Q: The target is fungal dynactin subunit 5: MSQKSEYIQTETGNKVSRKSLIIGSQNIILGGKTIIQADCCIRGDLRRLVPQGQNAAAVAIAVGRYCFLSKSCLLRPPSKTYRGQFSYYPMKLGDHVFVGEGSVVEAAVIGSYVNIGKNCVIVCEQRRVGNFR

The starting nanobody, numbered sequentially along its chain: QVQLQESGGGLVQAGGSLRLSCAKSGRGFLINTMGWFRQAPGKEREFVAAIRLDDGDTNYADSVKGRFTILRDKGMNTAYLQMNSLEPEDTAVYYCAAGLWLSDRESEYSFWGQGTQVTVSS

Here is the predicted structure of the unmutated complex.
């Protein structure tokens, strides 16, 4: 890039592509040294709503350290309708997680050292550990 | 959680100078811009200035160009607003804001301080 790099860099060494779509960034944390490539979409706006006076600004999406979010991947918190009420649930990825190009991750928990291949769709309400293809 | 703490506000005579500071605490959040907005009594909050923390690129409201200078430290934790040639119209509560993108739009800033009063007497 001419006057500026393709990536912005955060205090903890994360690199976020200027071409990524980051929505609700106040509800997203990255552990550090994590890379988010171009055209990724991170839906931090999709958070659980709680009664006023509680810490409703709790993290919607947490991504650990040394993760790599390849081009065009989508991170979206899972949702559920419970007793007639729709809500989203927090999403957490561990450390050393690789998400391949074009993959969609809609899971509450992805463990550390997980390798998700290209064009995968991961939908899971429960904790997951291991690799996906 | 990110916390922003403003300091340096106060009373100053017209033509004078004042320097505001904003310290950011909290780690892991997506922040690469810090800026200042202000709100005078009975008016909507308006953009003043912003700086991109990694490269120092800036954006200023037309009403403050040439009089105000926004600065940042290399640690990406502090922004300063040097306000010179102050006018009574600059009287407002000044809010520090932080977000991912350099912008003059309030909606692009996700974290806000409590504000510091700046009063410019005639």

A: All structures and outcomes here come from computational prediction, not from an assay.

Q: Could G26W with N32I strengthen the starting nanobody's binding?

A: Yes, binding is predicted to improve. The starting design has no reliable placement on the target. Now, in CDR1, Trp26 grazes target Glu11 and Ile32 rests against target Ile8 and Thr10. A nonpolar side chain plausibly suits that strand better than asparagine, though neither mutation is isolated. This candidate becomes the template.

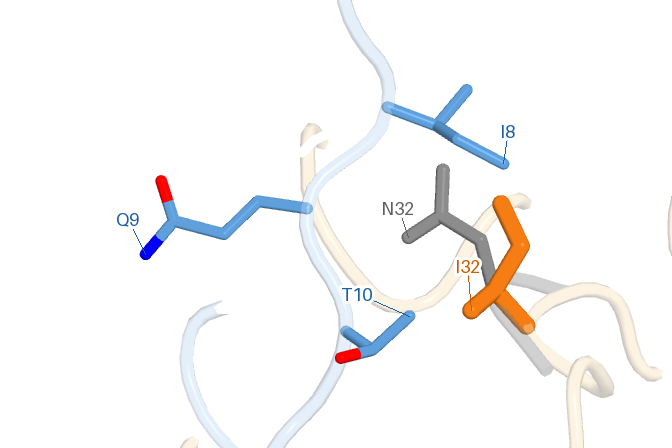
N32I beside target Ile8, Gln9 and Thr10, with the old side chain gray, the new one orange and target residues blue. Throughout, dashed lines are the polar contacts of just the one model drawn; the discussion ignores those that don't recur across predictions.

Q: How does D54N compare with the template?

A: It falls short in predicted affinity. Asp54 in CDR2 hydrogen-bonds to the backbone of target Gln9, and with asparagine the placement becomes uncertain. The two are similar in shape, so the negative charge probably matters.

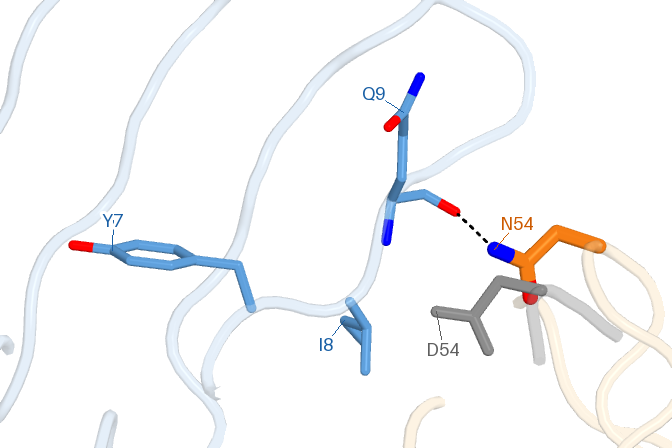
D54N beside target Tyr7, Ile8 and Gln9.

Q: Would dropping F29Y mean missing a better binder?

A: Yes, it is predicted to bind better and joins the template. Both rings lie against target Gln26 and Ile29, while binder Ile31 gains contact with target Ser25. The added hydroxyl has no evident partner, so CDR1 may simply settle better.

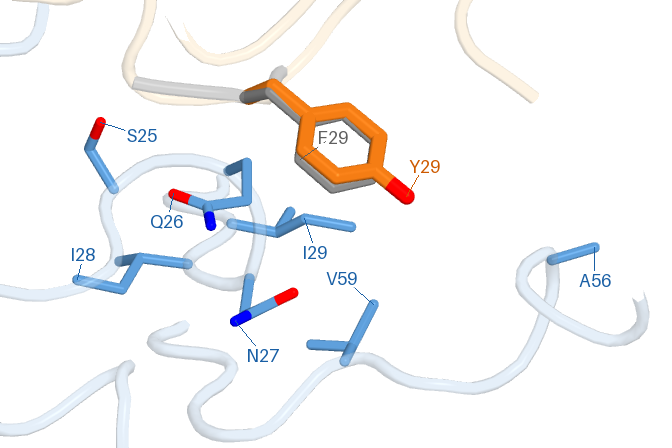
F29Y near target Ser25, Gln26, Ile28 and Ile29.

Q: Which way does D54N shift affinity on this updated template?

A: Sharply downward, by prediction. The hydrogen bond to target Gln9 again disappears along with any dependable pose. Tyr29 does not compensate, reinforcing the case for aspartate.

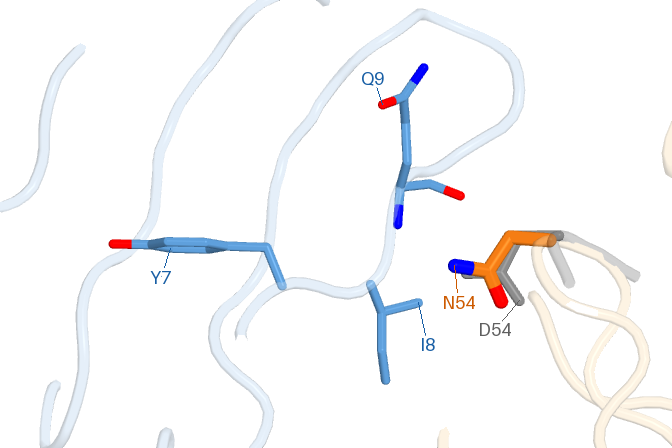
D54N with target Tyr7, Ile8 and Gln9.

Q: What's the binding outcome of L30N with S110Q?

A: A large predicted reduction. Binder Leu30 touches target Ile22 and forms a backbone hydrogen bond with target Ile28, while Ser110 in CDR3 hydrogen-bonds to target Gln26. The candidate has no trustworthy placement. Asparagine may be too polar for that patch, or glutamine too long for serine's place.

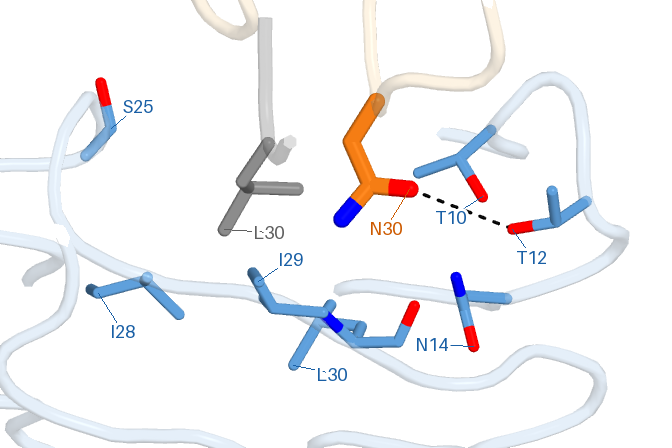
L30N near target Thr10, Ser25, Ile28 and Leu30.

Q: Explain what L30F does to binding.

A: It is predicted to impair binding severely. Phenylalanine is hydrophobic too, yet the model cannot place the nanobody with confidence. The space by target Ile22 seems to need leucine's shape, and a rigid ring may disturb the neighboring backbone pairing.

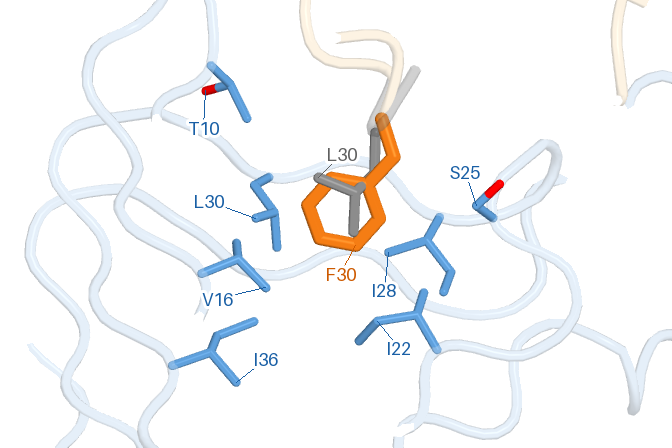
L30F among target Val16, Ile22, Ile28 and Leu30.

Q: Could I31V boost binding?

A: No, predicted binding stays level. Ile31 sits against target Ser25, whereas the shorter valine only skims Ser25 and Gln26. Binder Leu30, Arg52 and Asp54 gain contacts with target Ile28, Ile8 and Gln9 respectively, perhaps offsetting that. The template keeps isoleucine.

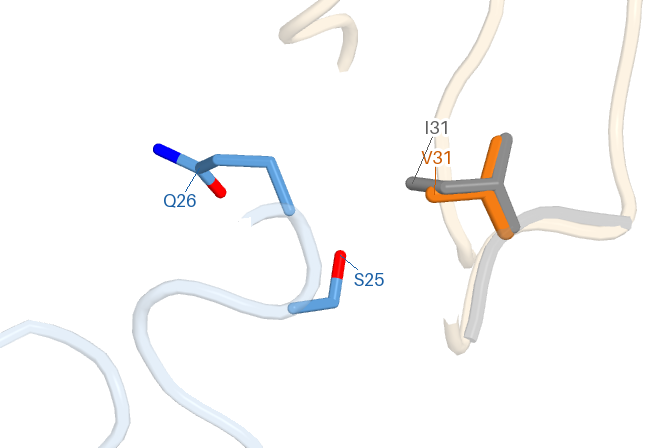
I31V beside target Ser25 and Gln26.

Q: How does G28I with L30G compare with the template?

A: It falls far short in predicted affinity, with no convincing pose. Binder Gly28 and Leu30 pair backbone to backbone with target Leu30 and Ile28 respectively, like a short stretch of sheet. Added bulk at 28 or the missing side chain at 30 could each upset this.

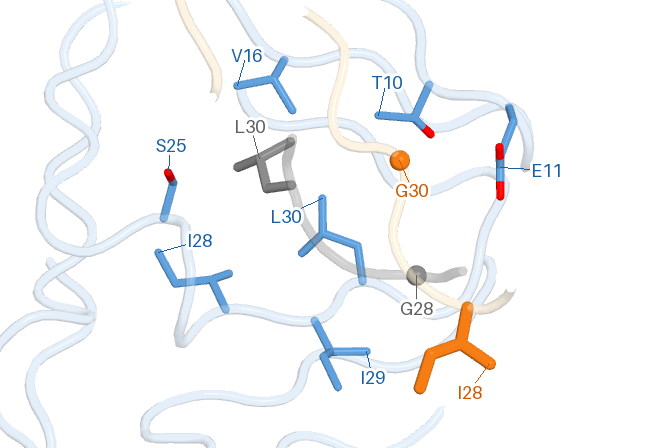
G28I and L30G laid onto the earlier design's pose, near target Ile28, Ile29 and Leu30.

Q: Would dropping Y29F with L30G mean missing a better binder?

A: No, predicted binding declines steeply and the placement becomes unreliable. Phe29 previously supported contacts with target Gln26 and Ile29, so suspicion falls mainly on glycine, which leaves nothing to meet target Ile22 and loosens the backbone. The pairing leaves that unproven.

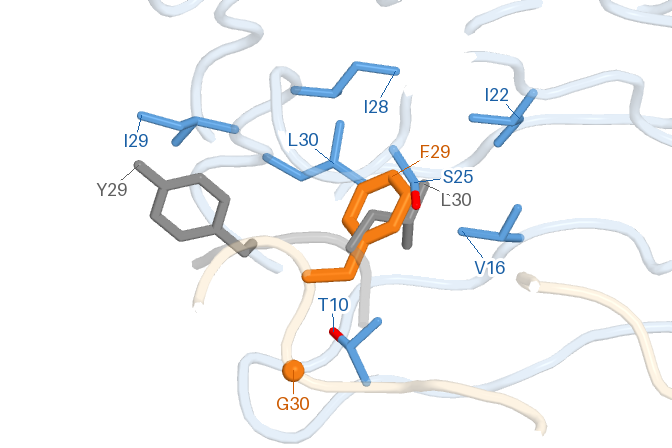
Y29F and L30G near target Ile22, Ser25, Ile28 and Ile29.

Q: Which way does G28I alone shift affinity?

A: Far downward, the model predicts. No credible pose remains to support the backbone bond to target Leu30. Glycine probably allows a close approach or backbone geometry that branched isoleucine cannot.

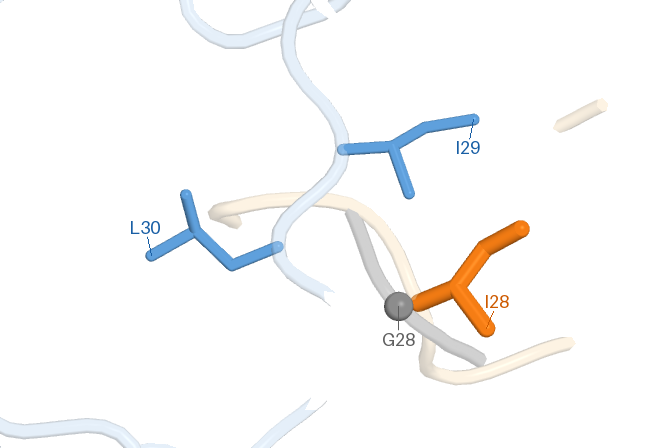
G28I beside target Ile29 and Leu30.

Q: What's the binding outcome of R27S?

A: No meaningful predicted shift. Arg27 in CDR1 only brushes target Glu11 and Thr12, and serine nestles against Glu11. The positive charge apparently contributes little despite the nearby acid. Arg27 stays.

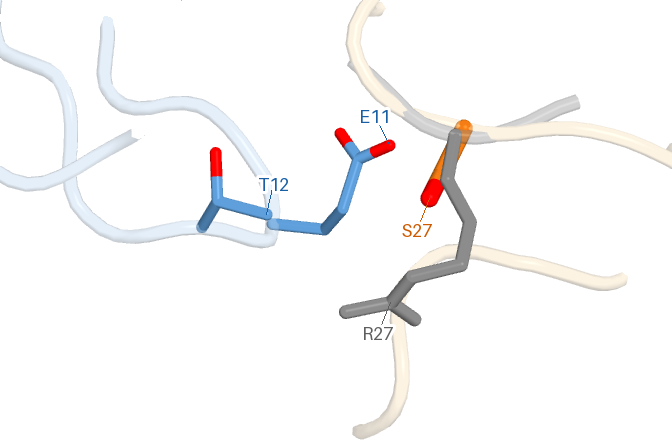
R27S beside target Glu11 and Thr12.

Q: Explain what R52E with W101Y does to binding.

A: The pair enhances predicted binding, and both enter the template. Arg52 in CDR2 sits close to the like-charged target Arg18. Glutamate instead forms salt bridges with target Lys4 and Arg18, and binder Asp54 also bridges to Arg18. In CDR3, Trp101's light contact with target Ile8 and Arg18 gives way to Tyr101's with Ser20 and Ile22. Charge reversal is the likelier cause, though it is not isolated.

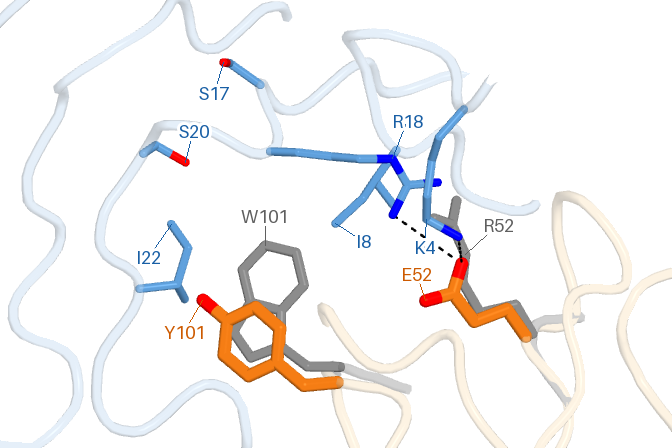
R52E and W101Y near target Lys4, Ile8, Arg18, Ser20 and Ile22.

Q: Could Y29H boost binding?

A: No, it is predicted to reduce binding. Histidine keeps tyrosine's contacts with target Gln26 and Ile29 and adds a hydrogen bond to the Gln26 backbone, but binder Leu30 loses its backbone bond to target Ser25. The smaller, more polar ring may seat CDR1 less well. Tyr29 remains.

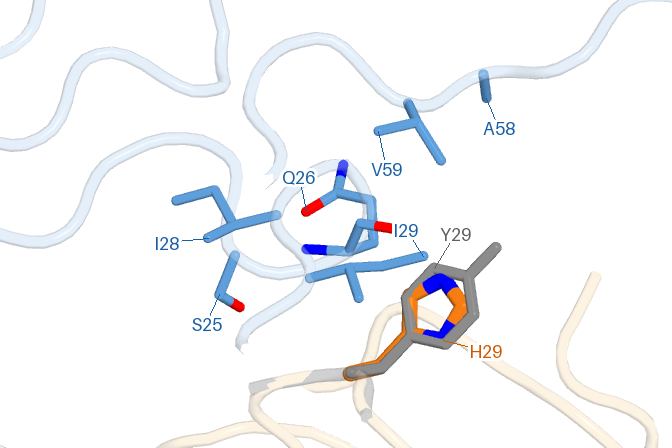
Y29H near target Ser25, Gln26, Ile28 and Ile29.

Q: How does D57S with L100I compare with the template?

A: It falls far below in predicted affinity and cannot be placed reliably. Asp57 in CDR2 forms a salt bridge with target Lys4, which serine cannot do. Leu100 in CDR3 lies against target Ile22 and Ser25, where isoleucine's earlier branching may fit poorly. Either could be responsible.

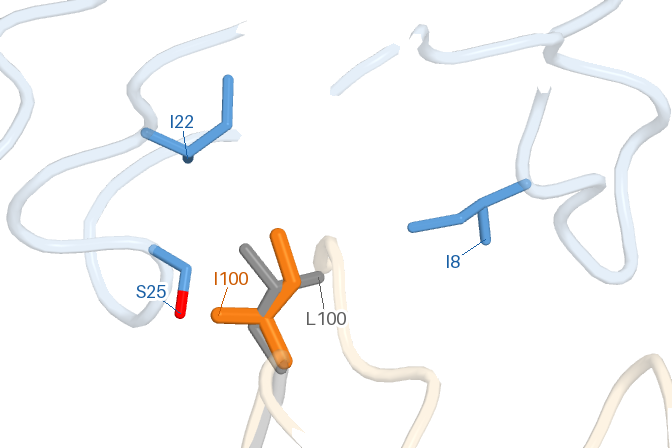
L100I beside target Ile8, Ile22 and Ser25.

Q: Would dropping L100Y mean missing a better binder?

A: Yes, it is predicted to bind better and becomes the template. Tyrosine keeps leucine's contacts with target Ile22 and Ser25 and also reaches Ile8. Binder Tyr101 gains a hydrogen bond to the Ile22 backbone, while Asp54 loses its bridge to target Arg18. Broader coverage of the hydrophobic surface apparently outweighs that loss.

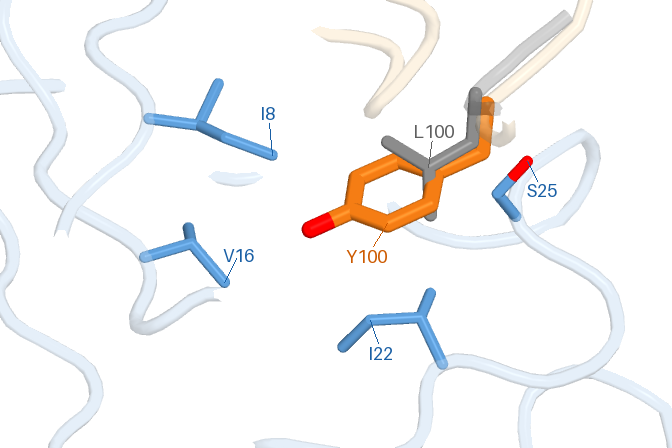
L100Y near target Ile8, Val16, Ile22 and Ser25.

Q: Which way does R27Y with E52D shift affinity?

A: Steeply downward in the prediction, so neither is kept. Tyr27 leans on target Glu11, which arginine only brushed. The shorter Asp52 keeps the bridge to target Arg18 but loses Lys4. Binder Ile31 leaves target Ser25, while Asp54 gains Ile8 and Arg18. Lost reach at 52 may matter, but these contacts do not fully explain so large a drop.

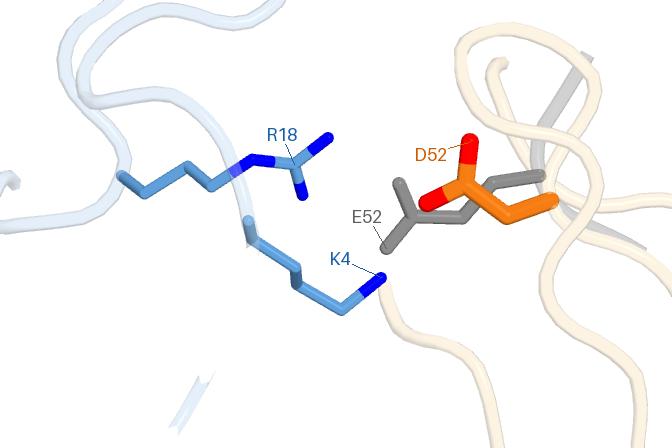
E52D beside target Lys4 and Arg18.

Q: Which design is best overall?

A: The one carrying G26W, F29Y, N32I, R52E, L100Y and W101Y: QVQLQESGGGLVQAGGSLRLSCAKSWRGYLIITMGWFRQAPGKEREFVAAIELDDGDTNYADSVKGRFTILRDKGMNTAYLQMNSLEPEDTAVYYCAAGYYLSDRESEYSFWGQGTQVTVSS

Its predicted binding is far better than the start's, with moderate confidence in the interface.

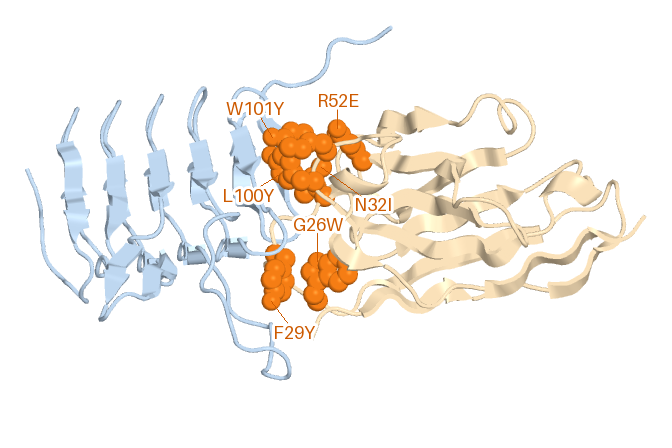
The final complex, with the target pale blue, the binder pale orange and side chains that differ from the start as orange spheres.

Q: What does this target want from a binder?

A: The predictions favor a CDR1 that pairs with the backbone at target Ile28 and Leu30, using glycine at binder position 28, tyrosine at 29 and leucine at 30. Binder Ile32 and Tyr100 supply nonpolar surface against target Ile8, with Tyr100 also covering Ile22.

They also favor an acidic CDR2: Glu52, Asp55 and Asp57 meet target Lys4, the first two also reach Arg18, and Asp54 bonds to the Gln9 backbone. Binder Tyr101 and Ser110 add hydrogen bonds to target Ile22 and Gln26, while framework Lys24 and Met76 meet target Glu11.

Binder positions 27 and 31 tolerate serine and valine respectively. The predictions argue against bulk at 28, histidine at 29, replacing Leu30, neutralizing Asp54 and, less certainly, a positive or shortened side chain at 52.